Binding acyl carrier protein with an antibody Fv

Target, acyl carrier protein: MLDKVKEIIVEQLGVDADQIKPESNFVDDLGADSLDTVELIMSFEEEFGVEIPDTEAEKIKTVQDVINYIEANKK

Starting Fv: VH: QVQLQQSGPELVRPGVSVKISCKGSGYTFYFIMLHWVKQSHAKSLEWIGVFYELYGYRNYNQKFKGRATMTVDKSSSTAYMELARLTSEDSAIYYCARIDITRETPETEYYWGQGTSVTVSS VL: DIVLTQSPASLAVSLGQRATISCRASESVIRGRRQRLNWFQQKPGQPPKLLISAHIAFISGVPARFIGSGSGTDFSLNIHPVEEDDTAMYFCQQSKKMPYTFGGGTKLEIK

Structure prediction before any mutation:
Amino acid sequence: MLDKVKEIIVEQLGVDADQIKPESNFVDDLGADSLDTVELIMSFEEEFGVEIPDTEAEKIKTVQDVINYIEANKK
Amino acid sequence: QVQLQQSGPELVRPGVSVKISCKGSGYTFYFIMLHWVKQSHAKSLEWIGVFYELYGYRNYNQKFKGRATMTVDKSSSTAYMELARLTSEDSAIYYCARIDITRETPETEYYWGQGTSVTVSS
Amino acid sequence: DIVLTQSPASLAVSLGQRATISCRASESVIRGRRQRLNWFQQKPGQPPKLLISAHIAFISGVPARFIGSGSGTDFSLNIHPVEEDDTAMYFCQQSKKMPYTFGGGTKLEIK
């Protein structure tokens, strides 16, 4: 799971995979802009087969947040 | 559709502050970065900074850091940029702008406010 | 800061011809899979309007005759055929890293 999440982040943001930690904040630590955050959410939905409504997306700020959401909502 | 409506023209003397407002839909200011841009009378464009309310994030161009303050009143869907210690070099048009797209319809993605003219005269 | 150098500063083109505006960056504007360079049009008395985006393939209301090209540090905006309505200032802008920066602008006039 973490490896797939990292792959998506590296492709979208161009950061080094070693820079990506569970506590990494997408904006503050990884340099995502608002378009990047929208595209990341969409990529996670597609990759893991989950829906992330806006009310849940607003709670997702770190790498660990997205992992927790996917694990809780994966079928 | 999101629209950005800015406050009216300001004529001020050197040394004072000006606070420019930018009103839009409240949800726009939460899920998007909102930028402030200065356009001088030479038509050059200069980025002042950005906020991203969802992340509590602010980033200022170092050129304006310490003089520019960006705030938002979520209840009224109004963003503000205050610029302190004005000089004649601050005479310009100031814009708030959505530069990033959202998940909404593409034709609404890149709105700029109409601009606020600030004139600093001695 | 990434410096964007536009050329020419001013351009007069006959109706129906091609206008080419260039933008050179002081360093690559690639971040991730995208060239983080945008183009804006600003007609007299109006705020800037997005023409070409790093993130959107097609922008509603922008005619197909506006074509952005380039990579890394060298970019151009091509307008063909130019129409009367194209009289404006044109700016490139990078969103690779903050502070975001703009080119100095190119004034396009139709002869």

The prefixes H: and L: mark the binder's heavy and light chains, and unprefixed residues belong to the target. Numbering runs sequentially along each chain, not by an antibody scheme.

The site centered on the helix beginning at S34, where nonpolar L35, V38, I41 and M42 lay among the acids D33, D36, E39 and E45. The light chain's CDR-L1 loop faced E11, Q12, D33, D36 and E39, while the heavy chain covered S34, V27 and the stretch from D54 to K61. All structures and binding outcomes here were computed, not measured. Each step applied several swaps to the parent sequence, the best design up to that point.

1. H:L54I, H:I101T and L:R31T were tried together. H:L54 had rested against E58 and K61, with a backbone hydrogen bond to K61, and H:I101 had grazed L35. L:R31 had formed a salt bridge with D36 and a hydrogen bond to the G31 backbone. The swaps were predicted to destabilize the complex greatly. No reliable pose emerged, but threonine, short and uncharged, probably could not replace the arginine's interactions.

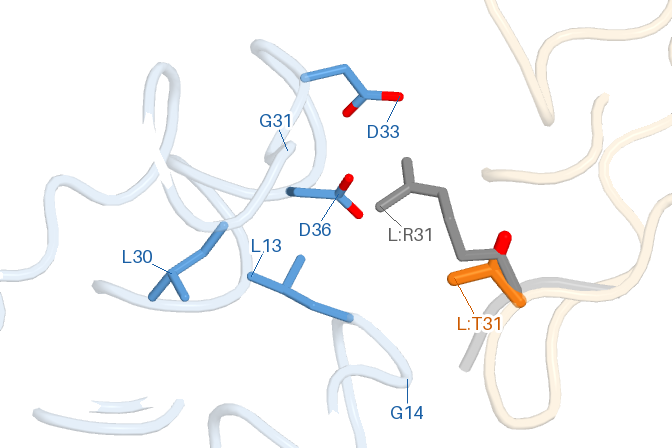
L:R31T overlaid on the parent's pose near G31, D33 and D36, with the old side chain gray, the new one orange and target residues blue. Here and below, any dashes link polar atoms that lie close in one sampled model; the text follows the consensus of the predictions, so the two can differ.

2. This step combined H:I32H, H:Y55M, H:D100L and L:R33N. H:I32 had brushed S34, H:Y55 had covered N25, V27, T37 and K61, and H:D100 had hydrogen-bonded to S34 near the like-charged D33. L:R33 had bonded to E11 and Q12. Predicted affinity was far lower. The variant could not be placed with confidence, so contacts could not identify the cause.

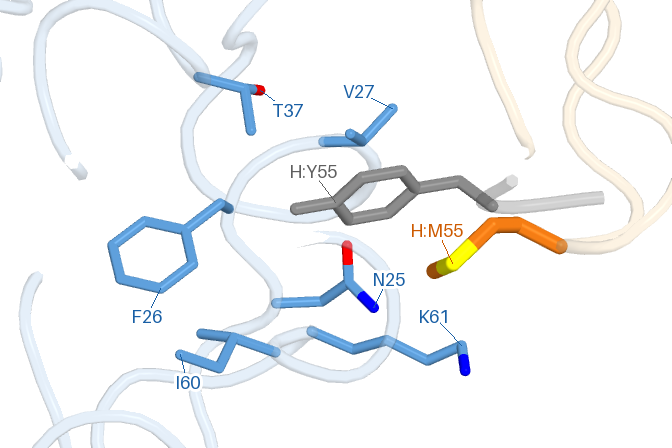
H:Y55M with N25, V27, T37 and K61.

3. Next came H:Y27T, H:Y30S, H:L54G and L:G32E. H:Y27 had lacked a steady contact, H:Y30 and H:L54 had both met E58, and L:G32 had skimmed E11 through G14. The set was computed to be strongly unfavorable, and its geometry was uncertain. Smaller side chains may have given up packing around E58, and the added glutamate may have been repelled by E11.

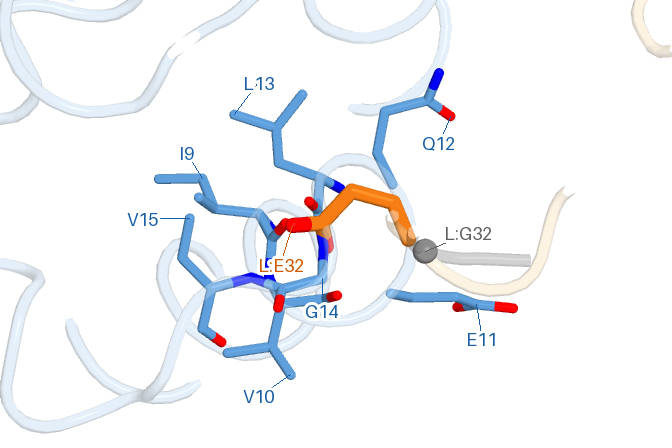
L:G32E overlaid on the parent's pose beside E11, Q12, L13 and G14.

4. L:R31N and L:G32S replaced the partner of D36 and the glycine beside E11 through G14. The pair was predicted to be highly deleterious and yielded no dependable pose. Asparagine can form hydrogen bonds but no salt bridge, and serine allows fewer backbone conformations than glycine, so either could have contributed.

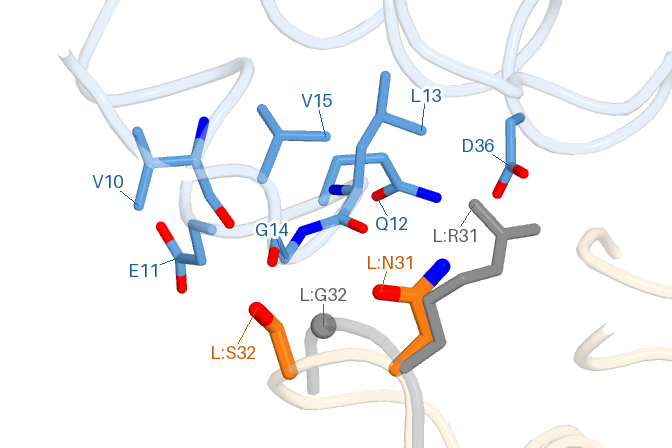
L:R31N and L:G32S overlaid on the parent's pose near E11 through G14 and D36.

5. L:R31K and L:G32R altered the same two positions, while H:L54 stayed in place and L:H55W replaced a histidine lying against L35. Predicted affinity fell sharply, and the new contacts could not be assigned. Since lysine preserved the positive charge, crowding by the new arginine or tryptophan was a plausible cause. Extra positive charge was evidently not enough, even on an acidic surface.

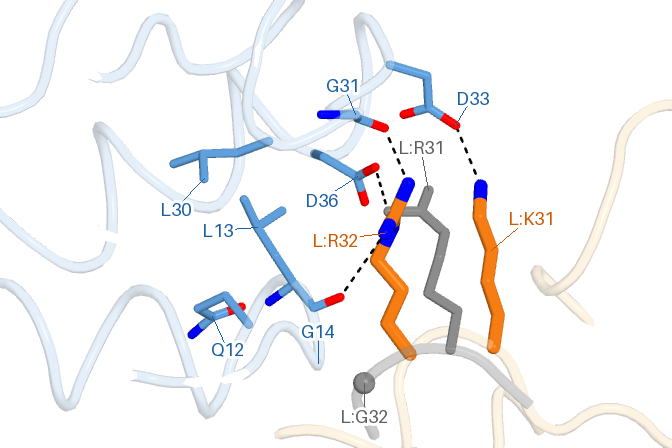
L:G32R and L:R31K with Q12, L13, G31 and D36.

6. The swaps H:F31Q, H:Y55E and L:R31G removed a ring touching E58, the tyrosine over V27 and K61, and the arginine paired with D36. A large destabilization was predicted, with no trustworthy pose. Loss of the D36 salt bridge was a likely contributor, as in steps 1 and 4, although the heavy-chain swaps could not be cleared.

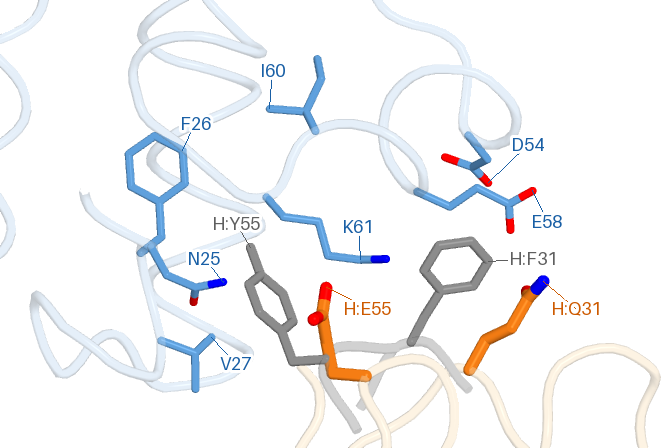
H:Y55E and H:F31Q overlaid on the parent's pose near V27, D54, E58 and K61.

7. This step combined H:Y30P, H:M33E, L:R31K and L:R33V. H:Y30 had touched E58, H:M33 had contacted D33 and S34, and the two arginines had paired with D36 and E11, respectively. The set was predicted to stabilize the complex and became the parent sequence. H:P30 met D54, and H:E33 hydrogen-bonded to both the side chain and backbone of S34. L:K31 kept the bonds to G31 and D36, whereas L:V33 only grazed E11. Elsewhere, H:F31 gained V38, H:L54 left K61, and H:Y52 lost its hydrogen bond to T37. Exposed backbone amides at the start of a helix suit a carboxylate, which may have outweighed repulsion between H:E33 and D33, but no swap was isolated.

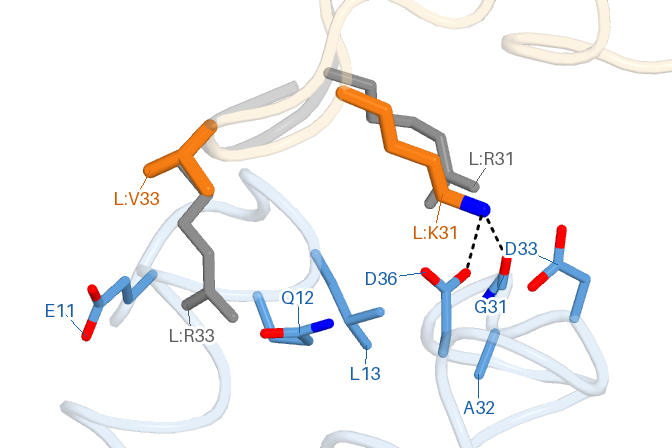
L:R31K and L:R33V with E11, Q12, G31 and D36.

8. H:E33N, L:G32T and L:V33N replaced the glutamate bonded to S34 and two residues in light contact with E11. The result was computed to be much less favorable than the parent sequence. No reliable pose was available. Neutral asparagine may have suited the start of the helix less well, or branched threonine may have strained CDR-L1.

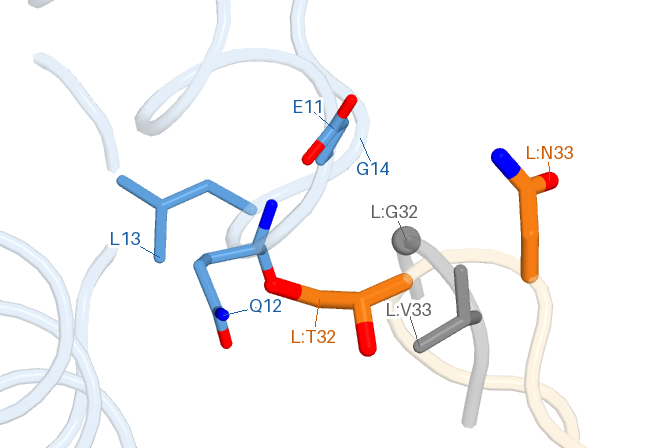
L:G32T and L:V33N beside E11, Q12, L13 and G14.

9. L:G32Q was paired with L:R34N. The glycine had skimmed E11 through G14, and L:R34 had made a hydrogen bond to Q12 and a salt bridge with E39. Predicted affinity was much lower. L:Q32 lay against Q12 and L13 and bonded to the L13 backbone, but L:N34 scarcely reached E39. The added contacts apparently could not repay the loss of the salt bridge, of glycine's flexibility, or of both.

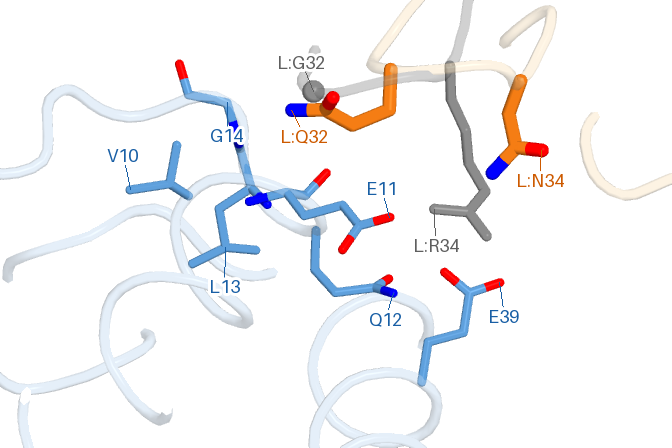
L:G32Q and L:R34N with Q12, L13 and E39.

10. Next were H:F29Y, H:P106M and L:K31Y. H:F29 had leaned on E58, H:P106 had had no steady partner, and L:K31 had held G31 and D36. The combination was predicted to be deleterious. H:M106 gained packing against V38, E39 and M42, and L:H55 bonded to D33, but both new tyrosines made only glancing contacts. Losing the lysine's interactions probably outweighed those gains.

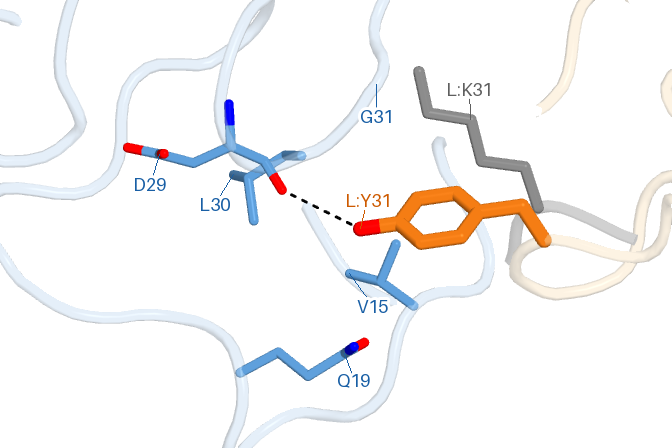
L:K31Y near V15, L30 and G31, with the parent overlaid on the variant's pose.

11. H:F29Y was tried again, now with H:I101V. H:F29 had touched E58, and H:I101 had sat against S34, L35 and V38. The pair was predicted to be beneficial and was carried forward. H:V101 kept the same partners with a smaller side chain, H:Y29 merely brushed D54, and H:P30 lost its packing there. Valine may have fitted the helix more comfortably, but the contacts did not explain the gain.

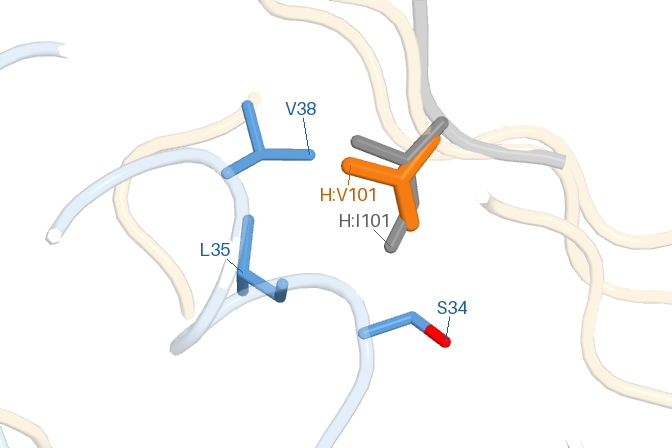
H:I101V with S34, L35 and V38.

12. This step introduced H:F31M, H:Y55D and L:V33A. H:F31 had nestled against T37, V38 and I41, H:Y55 had contacted V27 and K61 and bonded to the I60 backbone, and L:V33 had grazed E11. The swaps were predicted to be roughly neutral and were not kept. H:M31 hardly reached T37, H:D55 touched K61 but approached the like-charged D28, and L:A33 had no steady contact. L:R34 replaced L:H55 against L35. The thinner contacts did not account for the tie, which suggested that neither aromatic ring was indispensable.

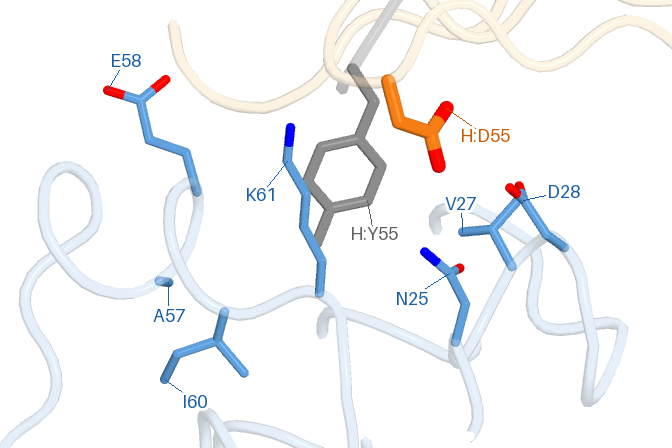
H:Y55D with V27, D28, I60 and K61.

13. H:I32M, H:G56D and H:T108I changed peripheral positions. H:I32 had brushed S34, H:G56 had lacked a steady contact, and H:T108 had grazed L35. Predicted affinity was higher, and all three entered the parent sequence. The new residues engaged the target no more than the old, although H:P106 now packed against L35 and L:R34 against E39. An indirect effect on loop shape was possible, but could not be traced to one swap.

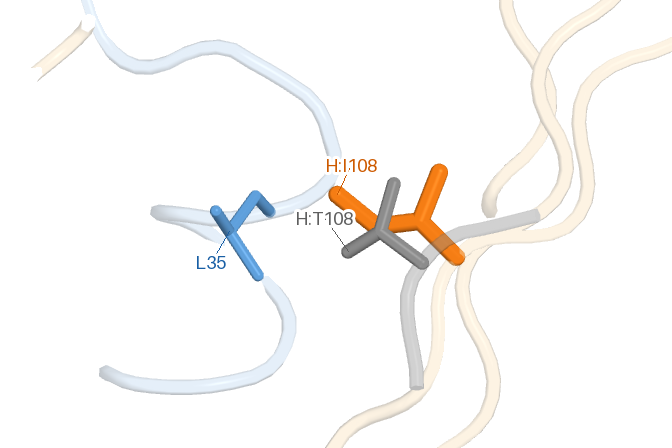
H:T108I beside L35.

14. H:L54V shortened a side chain resting on E58, and L:K31R restored the original partner of G31 and D36. Predicted affinity was about the same, so the parent sequence stood. H:V54 kept E58 and made a backbone hydrogen bond to K61, while L:R31 reproduced the lysine's bonds. Packing of H:F31 on I41 and of L:R34 on E39 was lost. Both swaps conserved side-chain chemistry, which probably explained the similar result.

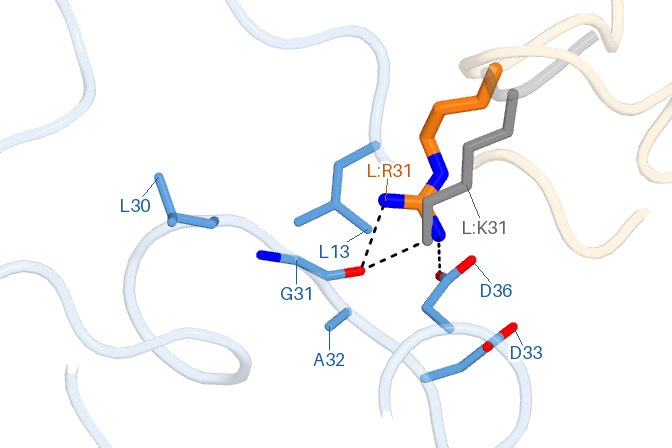
L:K31R with G31, D33 and D36.

15. H:Y52K, H:R103A, L:K31H and L:G32Y came together. H:Y52 had lain against V27 and D33, and H:R103 had formed salt bridges with E45 and D54 and bonded to the I52 backbone. L:K31 had held G31 and D36, and L:G32 had skimmed E11 through G14. The set was computed to be strongly unfavorable and gave no dependable pose. Removing salt bridges on both sides of the site was a likely cause, though the other swaps may have added to it.

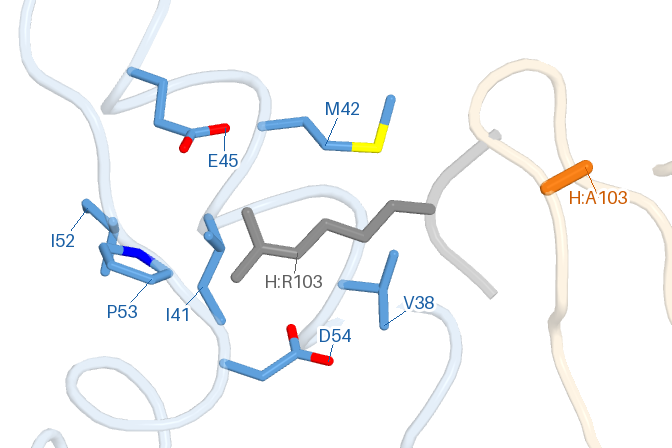
H:R103A overlaid on the parent's pose near E45, I52 and D54.

16. Here H:R103A was joined by H:L54K and H:V101L. The arginine had engaged E45, I52 and D54, H:L54 had touched E58, and H:V101 had covered S34, L35 and V38. These swaps were predicted to destabilize the complex severely. H:K54 gained hydrogen bonds to the A57 and I60 backbones and H:L101 kept the valine's partners, but H:A103 made only faint contacts, and H:F31 lost T37, V38 and I41. The missing arginine was the likeliest cause, although the larger leucine may also have disturbed the packing.

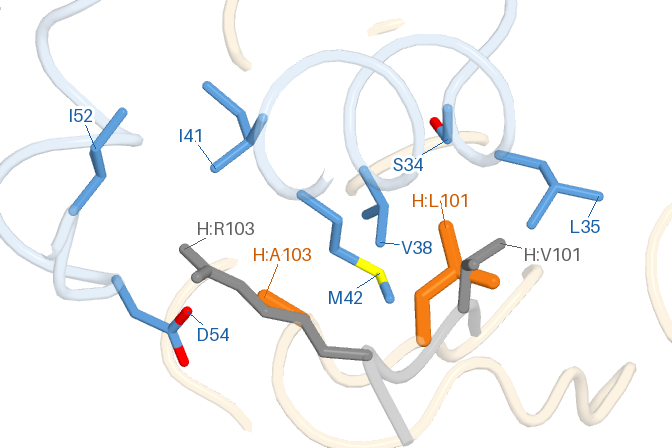
H:R103A and H:V101L with L35, V38, M42 and D54.

17. H:Y55W was paired with L:G32R. The tyrosine had contacted N25, V27, K61 and the I60 backbone, and the glycine had lightly touched E11 through G14. Predicted affinity was lower. H:W55 kept the I60 hydrogen bond and traded N25 for T37, which H:F31 no longer touched, while L:R32 bonded to Q12 and the E11 backbone. These contacts did not explain the decline, though replacing glycine may again have cost the loop its preferred shape.

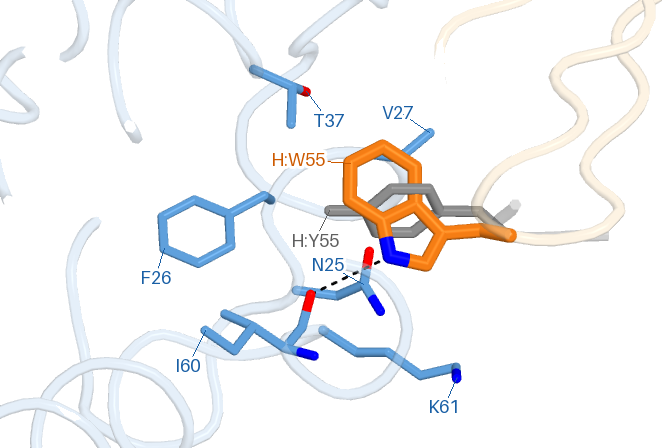
H:Y55W with N25, V27, T37, I60 and K61.

The best design was the product of step 13, with a predicted affinity far higher than the starting Fv's and an interface modelled with moderate confidence. It carried H:Y30P, H:M33E, L:R31K and L:R33V from step 7, H:F29Y and H:I101V from step 11, and H:I32M, H:G56D and H:T108I from step 13.

Final Fv: VH: QVQLQQSGPELVRPGVSVKISCKGSGYTYPFMELHWVKQSHAKSLEWIGVFYELYDYRNYNQKFKGRATMTVDKSSSTAYMELARLTSEDSAIYYCARIDVTRETPEIEYYWGQGTSVTVSS VL: DIVLTQSPASLAVSLGQRATISCRASESVIKGVRQRLNWFQQKPGQPPKLLISAHIAFISGVPARFIGSGSGTDFSLNIHPVEEDDTAMYFCQQSKKMPYTFGGGTKLEIK

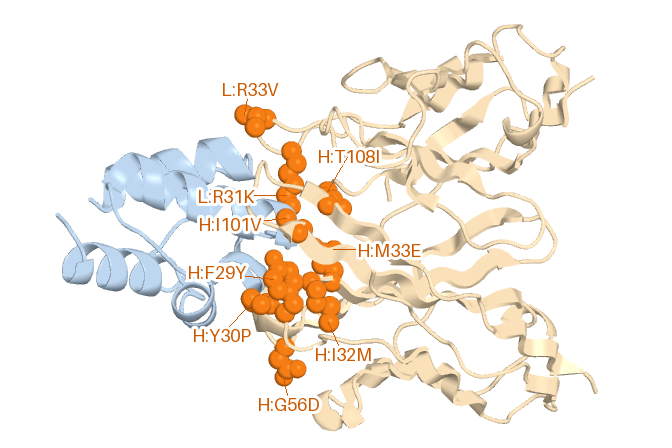
The whole final complex, with the target pale blue, the binder pale orange and side chains that differ from the start as orange spheres.

Because no swap was tested alone, the preferences of this target remained inferences. The predictions favored long, positive side chains facing particular acids: lysine or arginine at L:31 for D36, L:R34 for E39, and H:R103 for E45 and D54. L:R36 also paired with D33 and D36, but was never varied. The salt bridge from L:R33 to E11 appeared dispensable.

At the central helix, the favored designs placed a hydrogen-bond acceptor, H:E33, against S34, and compact nonpolar residues, H:V101 and H:P106, against L35. H:F31 covered T37, V38 and I41, while H:Y52, H:Y55 and H:Y57 surrounded V27, although methionine at H:31 and aspartate at H:55 were tolerated together. Either leucine or valine at H:54 served against E58.

The predictions argued against removing the charge at L:31, L:34 or H:103, even when contacts were gained elsewhere. They also favored keeping glycine at L:32, since every variant that replaced it, whether with a small, bulky or charged residue, had lower predicted affinity.